Side-chain changes in an antibody Fv against a Nocardioides cupredoxin-like protein

The target, an EfeO-type cupredoxin-like domain-containing protein from Nocardioides: MALICLVGAALSACGTDDGSDGGSDGDQGSEEPVVVQITFEDGEVEPNGDRIEVGAGQPIDFEITADEPGAIHIHSDPEEEITYEAGTRTFEIEIARPGVVEVESHNLDQVIVQLEVK

The starting Fv: VH: QVQLKESGPGLVAPSQSLSITCTVSGLSLTDNIFNWVRQPPGKGLEWLGMISLLGGASYNSTLKSRLSISKDNSKSQIFLKMNSLQTIDDARYYCVRWRAVIPEEQYWGQGTLVTVSA VL: QAVVTQESALTTSPGETVTLTCRSSTGAVTTSNYANWVQEKPDHLFTGLIGATSNRFPGVPARFSGSLIGDKAALTITGAQTEDEAIYFCALVFNGQRVFGGGTKLTVL

Here is the predicted structure of the unmutated complex.
Amino acid sequence: MALICLVGAALSACGTDDGSDGGSDGDQGSEEPVVVQITFEDGEVEPNGDRIEVGAGQPIDFEITADEPGAIHIHSDPEEEITYEAGTRTFEIEIARPGVVEVESHNLDQVIVQLEVK
Amino acid sequence: QVQLKESGPGLVAPSQSLSITCTVSGLSLTDNIFNWVRQPPGKGLEWLGMISLLGGASYNSTLKSRLSISKDNSKSQIFLKMNSLQTIDDARYYCVRWRAVIPEEQYWGQGTLVTVSA
Amino acid sequence: QAVVTQESALTTSPGETVTLTCRSSTGAVTTSNYANWVQEKPDHLFTGLIGATSNRFPGVPARFSGSLIGDKAALTITGAQTEDEAIYFCALVFNGQRVFGGGTKLTVL
Repeated sequence: MALICLVGAALSACGTDDGSDGGSDGDQGSEEPVVVQITFEDGEVEPNGDRIEVGAGQPIDFEITADEPGAIHIHSDPEEEITYEAGTRTFEIEIARPGVVEVESHNLDQVIVQLEVK
Repeated sequence: QVQLKESGPGLVAPSQSLSITCTVSGLSLTDNIFNWVRQPPGKGLEWLGMISLLGGASYNSTLKSRLSISKDNSKSQIFLKMNSLQTIDDARYYCVRWRAVIPEEQYWGQGTLVTVSA
Repeated sequence: QAVVTQESALTTSPGETVTLTCRSSTGAVTTSNYANWVQEKPDHLFTGLIGATSNRFPGVPARFSGSLIGDKAALTITGAQTEDEAIYFCALVFNGQRVFGGGTKLTVL
């Protein structure tokens, strides 16, 4: 899709000069963030238990849309907590140690995602 | 010393509403998640729903249209309301401090028996 | 709607090892189902034993352990005691829903 040019990130452009862009740099996961869209509404959260692969040290953007304030716990080493307000906001983190890291809603006692960190 | 005590009507006529109050001592309602669970006579357990730290509630999807869970932090009380009761709703109803996802000690009330009878 | 299935009854003897299982109608039980195990004794005395598959709560005897075995969650009692005679429920989490199994009545003769 053409709008892709707005971002410096490589895109799956429709046959666009993919061979000429310096090659394989478009899929360098360590620099491109993994976006995790999280929605809290009426005592429920989405996603609610999905597994997502990320690279060790790869940036992760949690785009949180919430109808009330809350907290998310990331069971990495060290453990991290994101506190958020009602509305939409993005929070960036990274996880250095490989393994499975649970991201849970403290308020709802729900696992949002399990990050498979490689 | 943690105590959960349910107080309910005992007998309810068919098609009427049930209201049960759980009075909590020894725990803060803003720091703990509480659940409602029922056990029909001689049968297993059924999760009804839970109330989050900030008062959002989630429900058993098969019963959601009939259920309402709320709380009053200042009175240390948690409320269950269930509409349109039938004899299938005969059960002992429990208030439970329980996190199913993030493990921590459980506290169960003694339960209150509800019988739906003409 | 997910259905969680347990053995209805098991019999063991003091000192023996017994394993109770917890099966999901939707597929293999994994750590993403957060198996919980709860013991019921008379009269309506409930004690949480295990959370998140294998985390034994403080004060629960070490003979109780939780695990995944094949496609099921499992509660193993290593060296059963007469006081372990009880009904044992598992609960699994599915997309925010908490679903209990039917319970296993364990008899210790």

Binder residues are prefixed H: (heavy) or L: (light), target residues are unprefixed, and numbering is sequential along each chain. The site was acidic, centred on the H106–L108 loop and strand residues D109–V111, with E44, E68, E102 and E104 around them. CDR-H3 hydrogen-bonded to D109, CDR-H2 lay against N107 and L108, and the light chain reached N48, E102 and Q114.

All structures and outcomes here were computed, not measured. Each step was built on the best design so far, called the reference.

The run began with H:I33V and H:V101L. The isoleucine had packed on D109, and the valine against D109, Q110 and V111. By the model's reckoning, the variant was a weaker binder than the reference. It could not be placed reliably, so neither replacement could be singled out.

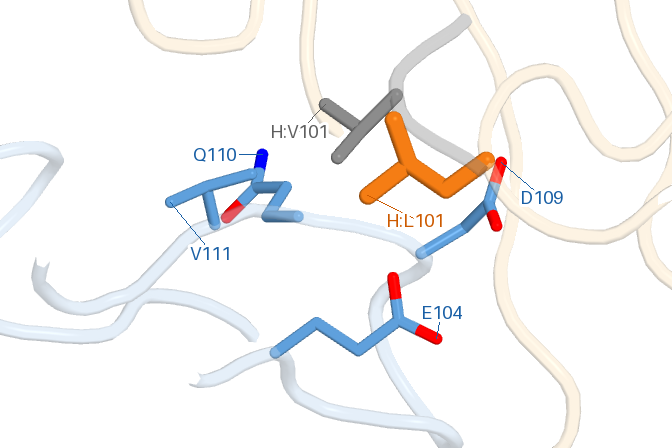
H:V101L beside E104, D109, Q110 and V111, with the old side chain gray, the new one orange and target residues blue. Throughout, dashed lines are the polar contacts of just the one model drawn; the text goes by what most predictions agree on, which may be fewer bonds.

Next came H:L54D, where leucine had rested on P69, and L:R98S, where arginine had formed a salt bridge with D109. With both, predicted affinity held about steady, and the reference stayed. The aspartate touched E68 and hydrogen-bonded to N107, while the serine made no lasting contact. The new bond may have offset the lost salt bridge.

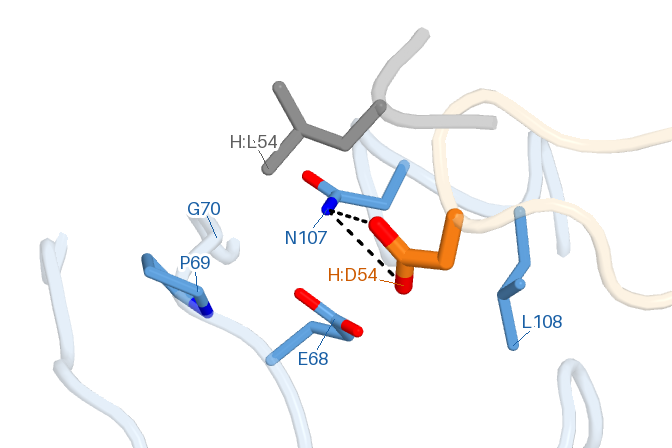
H:L54D with E68, P69 and N107.

L:N95A and L:G96N altered neighbours whose backbones had bonded to N48 and Q110, respectively. The variant was expected to keep roughly the same affinity and was not adopted. The alanine packed on N48 and the new asparagine grazed E44 and Q110, suggesting some tolerance in this part of CDR-L3.

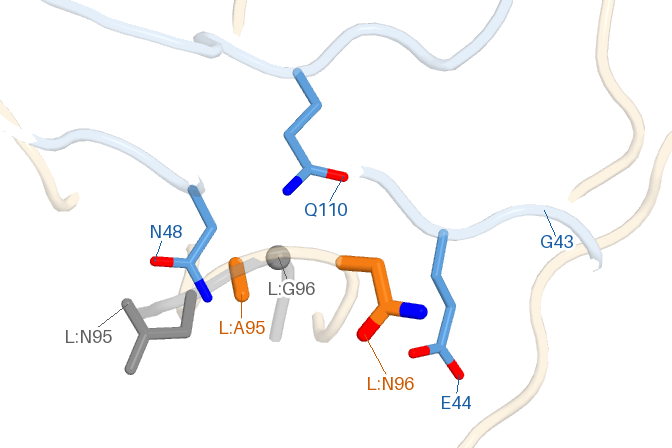
L:N95A and L:G96N near E44, N48 and Q110.

H:I33H, at the contact with D109, was paired with H:A57H, where alanine had just brushed D42 and G43. Bearing both histidines, the binder was predicted to bind less strongly. No dependable binding geometry emerged to explain why.

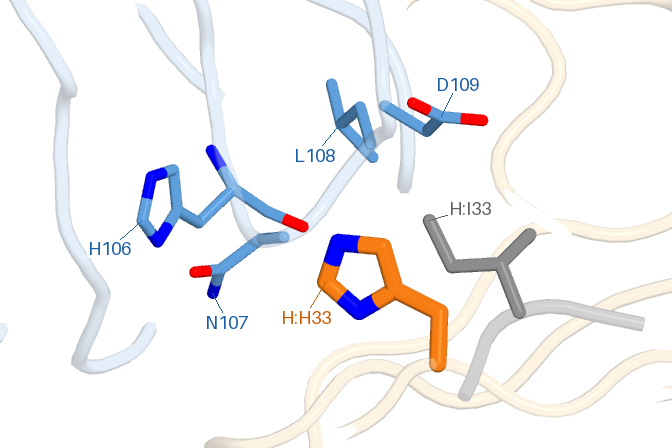
H:I33H beside H106, N107, L108 and D109.

The following step combined H:S52F, at a serine lying against L108, with H:A57T, near D42 and G43. Compared with the reference, it showed a loss of computed affinity. Its placement was uncertain, though both side chains had grown and crowding was plausible.

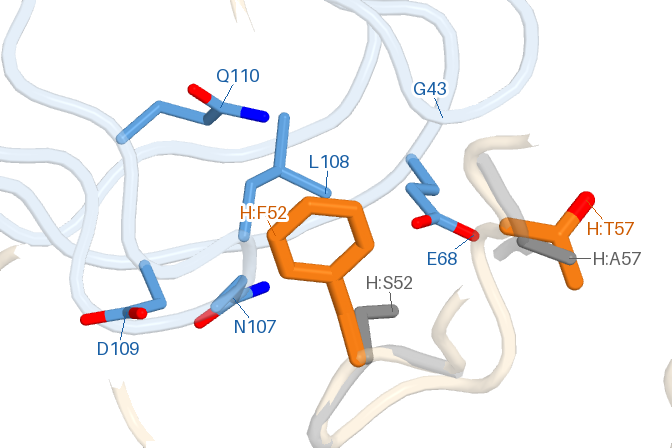
H:S52F and H:A57T, laid onto the earlier design's pose, near G43, E68, N107 and L108.

H:I33N and L:N95H changed residues that had met D109 and N48, respectively. Together they decreased predicted affinity. The complex was too uncertain to show which was responsible.

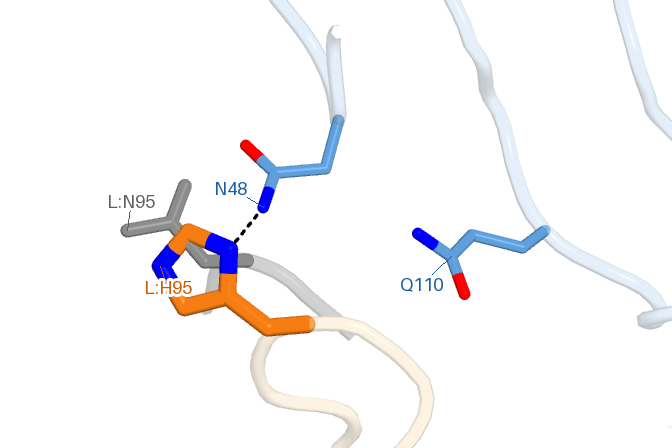
L:N95H with N48 and Q110.

H:S52M changed only the serine against L108. The model rated this variant a weaker binder and gave it no trustworthy pose. Methionine can pack well on leucine, but this result and the earlier phenylalanine suggested there was little room here.

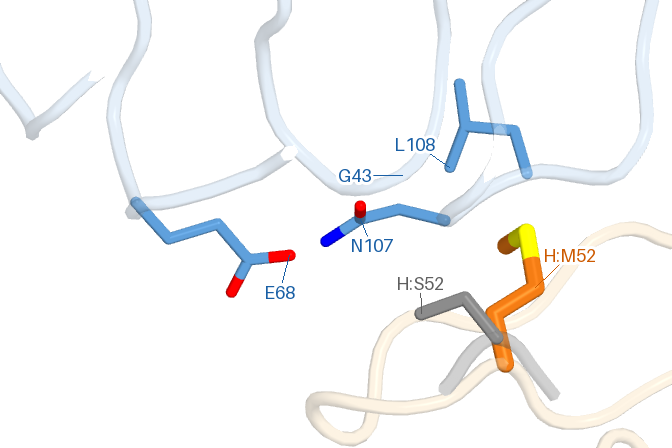
H:S52M near E68, N107 and L108.

H:L54A and H:V101A shortened the side chains touching P69 and the D109–V111 stretch. With these, affinity was expected to fall. Less hydrophobic packing was a possible cause, but no firm structure confirmed it.

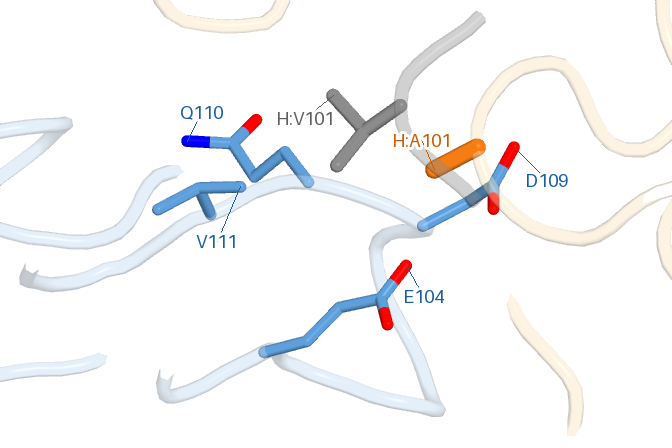
H:V101A beside E104, D109, Q110 and V111.

L:G96L replaced the glycine whose backbone bonded to Q110. The variant was predicted to lose affinity, and its position on the target was unresolved. Since asparagine had been tolerated, leucine may have been too hydrophobic for these polar surroundings.

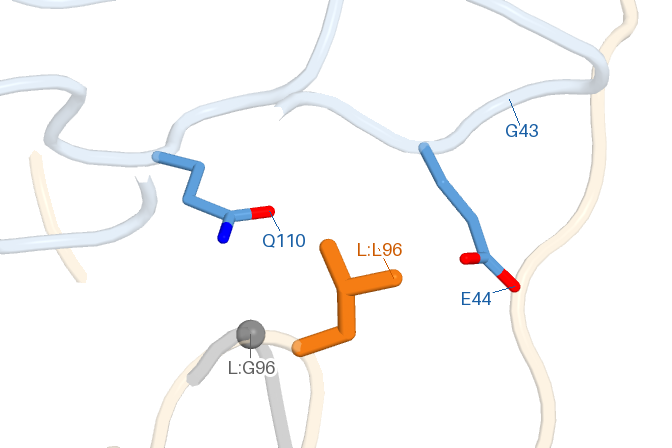
L:G96L near G43, E44 and Q110.

L:G96Q, at that same Q110 contact, came with H:L53F, where leucine had packed on N107. So modified, the binder had about the same modelled strength, and the reference was kept. The result fitted a tolerance for polar amides at L:96, but an unreliable pose left it doubtful.

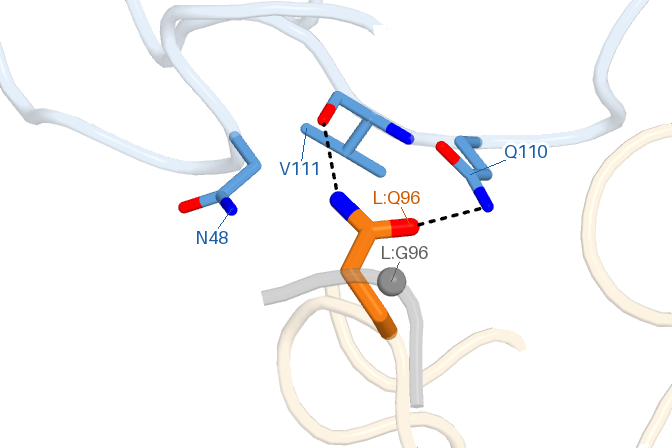
L:G96Q with N48, Q110 and V111.

H:G56S added a side chain where glycine had skimmed G43 and E68. The binder showed a gain in predicted affinity and became the reference. The serine lightly touched D42, G43, E68 and L108, and across the interface L:Y34 gained a hydrogen bond to E104 and L:N95 one to the N48 backbone. A small hydroxyl probably suited this acidic edge, although its own contacts explained little.

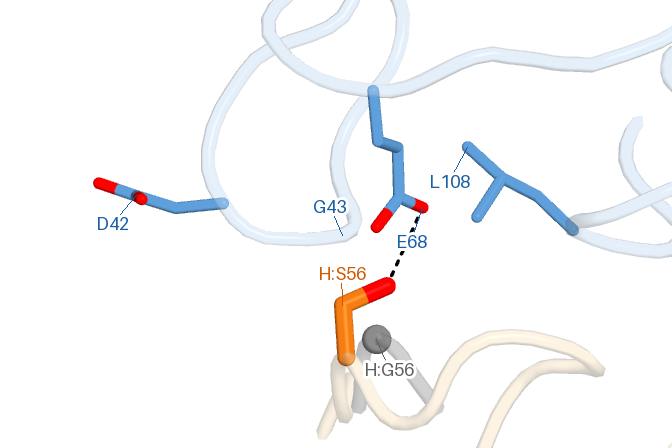
H:G56S among D42, G43, E68 and L108.

H:L54H and H:I102Y followed. In this reference, the leucine packed on E68 and bonded to N107 through its backbone, while the isoleucine offered only a backbone bond to D109. The pair increased computed affinity and was carried forward. Both backbone bonds survived, the histidine lay across E68, P69 and N107, and the tyrosine packed on H75 and E104. H:S52 and H:R99 also gained hydrogen bonds, to E68 and H106. Polar rings seemed to cover this surface better, though their separate contributions were unknown.

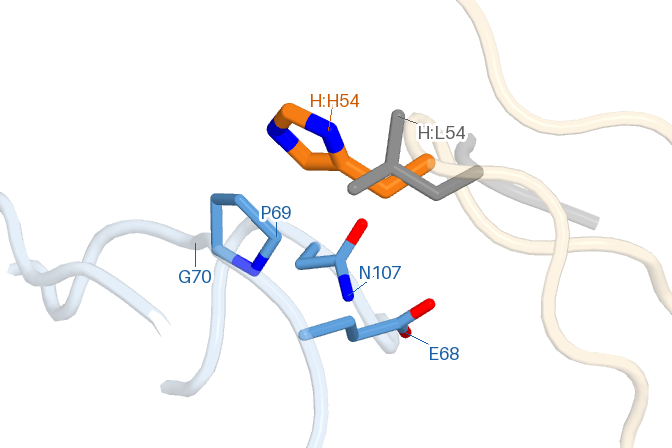
H:L54H with E68, P69, G70 and N107.

H:S56G and H:Y102I reverted the serine, by now hydrogen-bonded to E68, and the tyrosine on H75 and E104. By the model's estimate, this was a weaker binder than the reference. The E68 bond and the ring's packing both vanished, and CDR-H2 lost contacts with N107. At least one of the two residues therefore appeared to matter alongside H:H54.

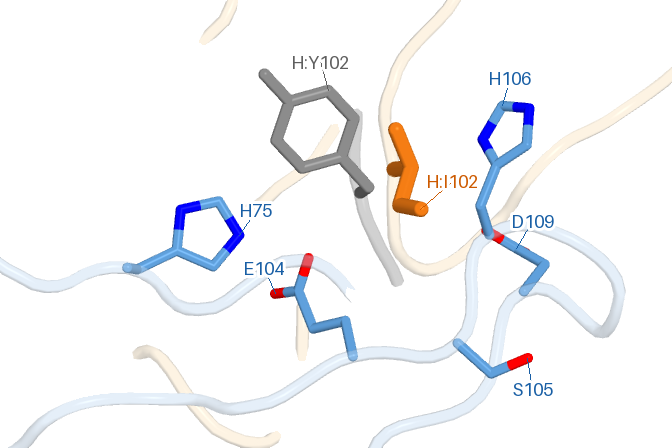
H:Y102I near H75, E104, H106 and D109.

H:A100V changed a residue bonded through its backbone to D109, and L:Y34H one that had hydrogen-bonded to E102 and packed on E102 and V111. With both, predicted affinity rose, making this the reference. The valine and histidine kept those hydrogen bonds, but the tyrosine's packing went, as did the H:R99 salt bridge and H:Y102 backbone bond to D109. The contacts did not account for the gain.

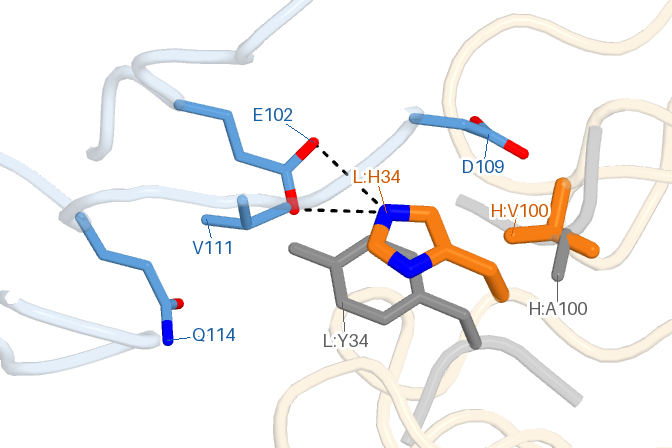
L:Y34H and H:A100V with E102, D109, V111 and Q114.

H:V101R replaced the valine nestled among E104, D109, Q110 and V111. The variant was predicted to lose a great deal of affinity, and no credible complex was obtained. Despite the nearby acids, arginine was probably too long and polar for the spot. The earlier leucine and alanine variants, though paired with other replacements, also fitted a need for valine's compact shape.

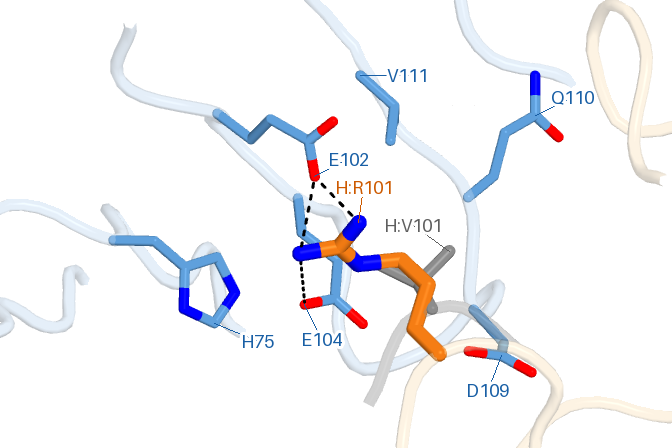
H:V101R near E104, D109, Q110 and V111.

H:I33F, against D109, was combined with H:A57S, at the faint contact with D42 and G43. Carrying these, the binder was modelled as binding less strongly. The phenylalanine reached H106 as well as D109 and the serine only brushed G43, but H:L53 lost its packing and backbone bonds with N107. The larger ring may have shifted CDR-H2.

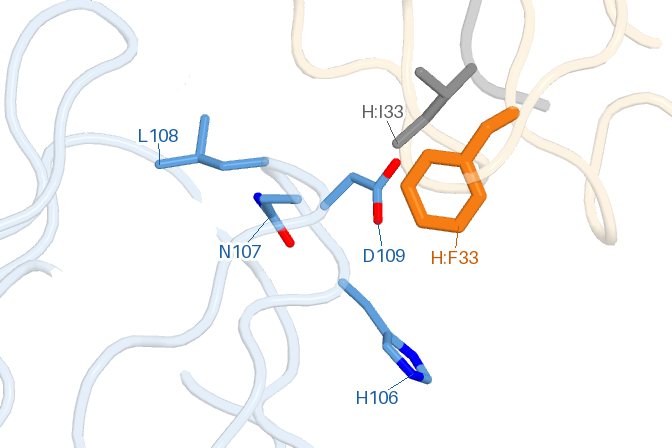
H:I33F beside H106, N107, L108 and D109.

H:Y102R and L:H34S replaced the rings that had packed on H75 and hydrogen-bonded to E102, respectively. Relative to the reference, predicted affinity dropped. The arginine packed on H75 and E104, hydrogen-bonded to H73 and formed a salt bridge with E79. The serine, however, held no steady contact, and H:H54 and L:N95 each lost a hydrogen bond. Those losses may have outweighed the arginine's gains.

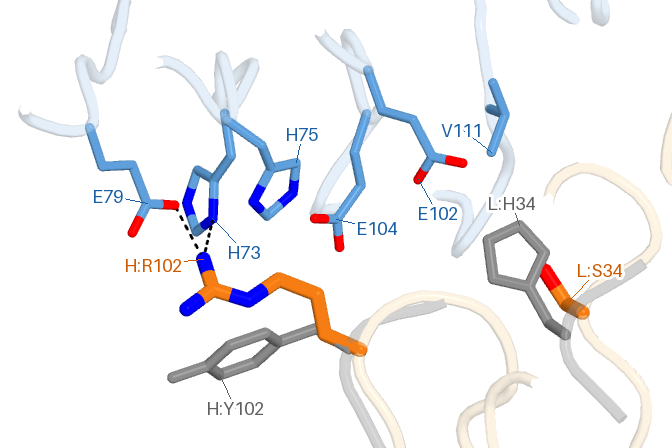
H:Y102R and L:H34S with H73, H75, E79, E102 and E104.

The best design carried H:L54H, H:G56S, H:A100V, H:I102Y and L:Y34H. It was predicted to bind far better than the starting Fv, with a confidently modelled interface.

Its sequence: VH: QVQLKESGPGLVAPSQSLSITCTVSGLSLTDNIFNWVRQPPGKGLEWLGMISLHGSASYNSTLKSRLSISKDNSKSQIFLKMNSLQTIDDARYYCVRWRVVYPEEQYWGQGTLVTVSA VL: QAVVTQESALTTSPGETVTLTCRSSTGAVTTSNHANWVQEKPDHLFTGLIGATSNRFPGVPARFSGSLIGDKAALTITGAQTEDEAIYFCALVFNGQRVFGGGTKLTVL

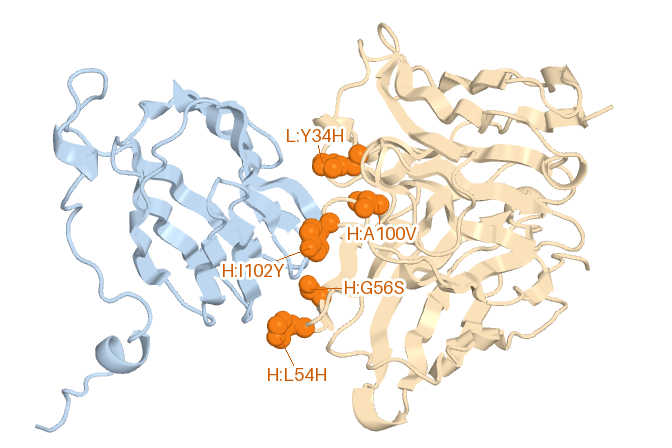
The final complex, target pale blue and binder pale orange, with side chains that differ from the start as orange spheres.

The predictions favored a binder anchored on D109 through the backbones of H:V100 and H:V101, with the latter's compact side chain against E104, Q110 and V111. Beside them, H:R99 bonded to H106 and paired with E104. L:R98 paired with D109, though its loss was tolerated in one combination. CDR-H2 did best with small serines at H:52 and H:56, the latter reaching E68, and with H:L53 and H:H54 holding N107. Further out, the favored design had tyrosine at H:102 against H75 and histidine at L:34 to reach E102.

The clearest things to avoid were arginine at H:101, bulk at H:52 and leucine at L:96. Every variant altering H:I33 or H:A57 also fared worse, although neither was changed alone. On this acidic surface, the predictions favored close fit and well-placed hydrogen bonds over simply adding positive charge.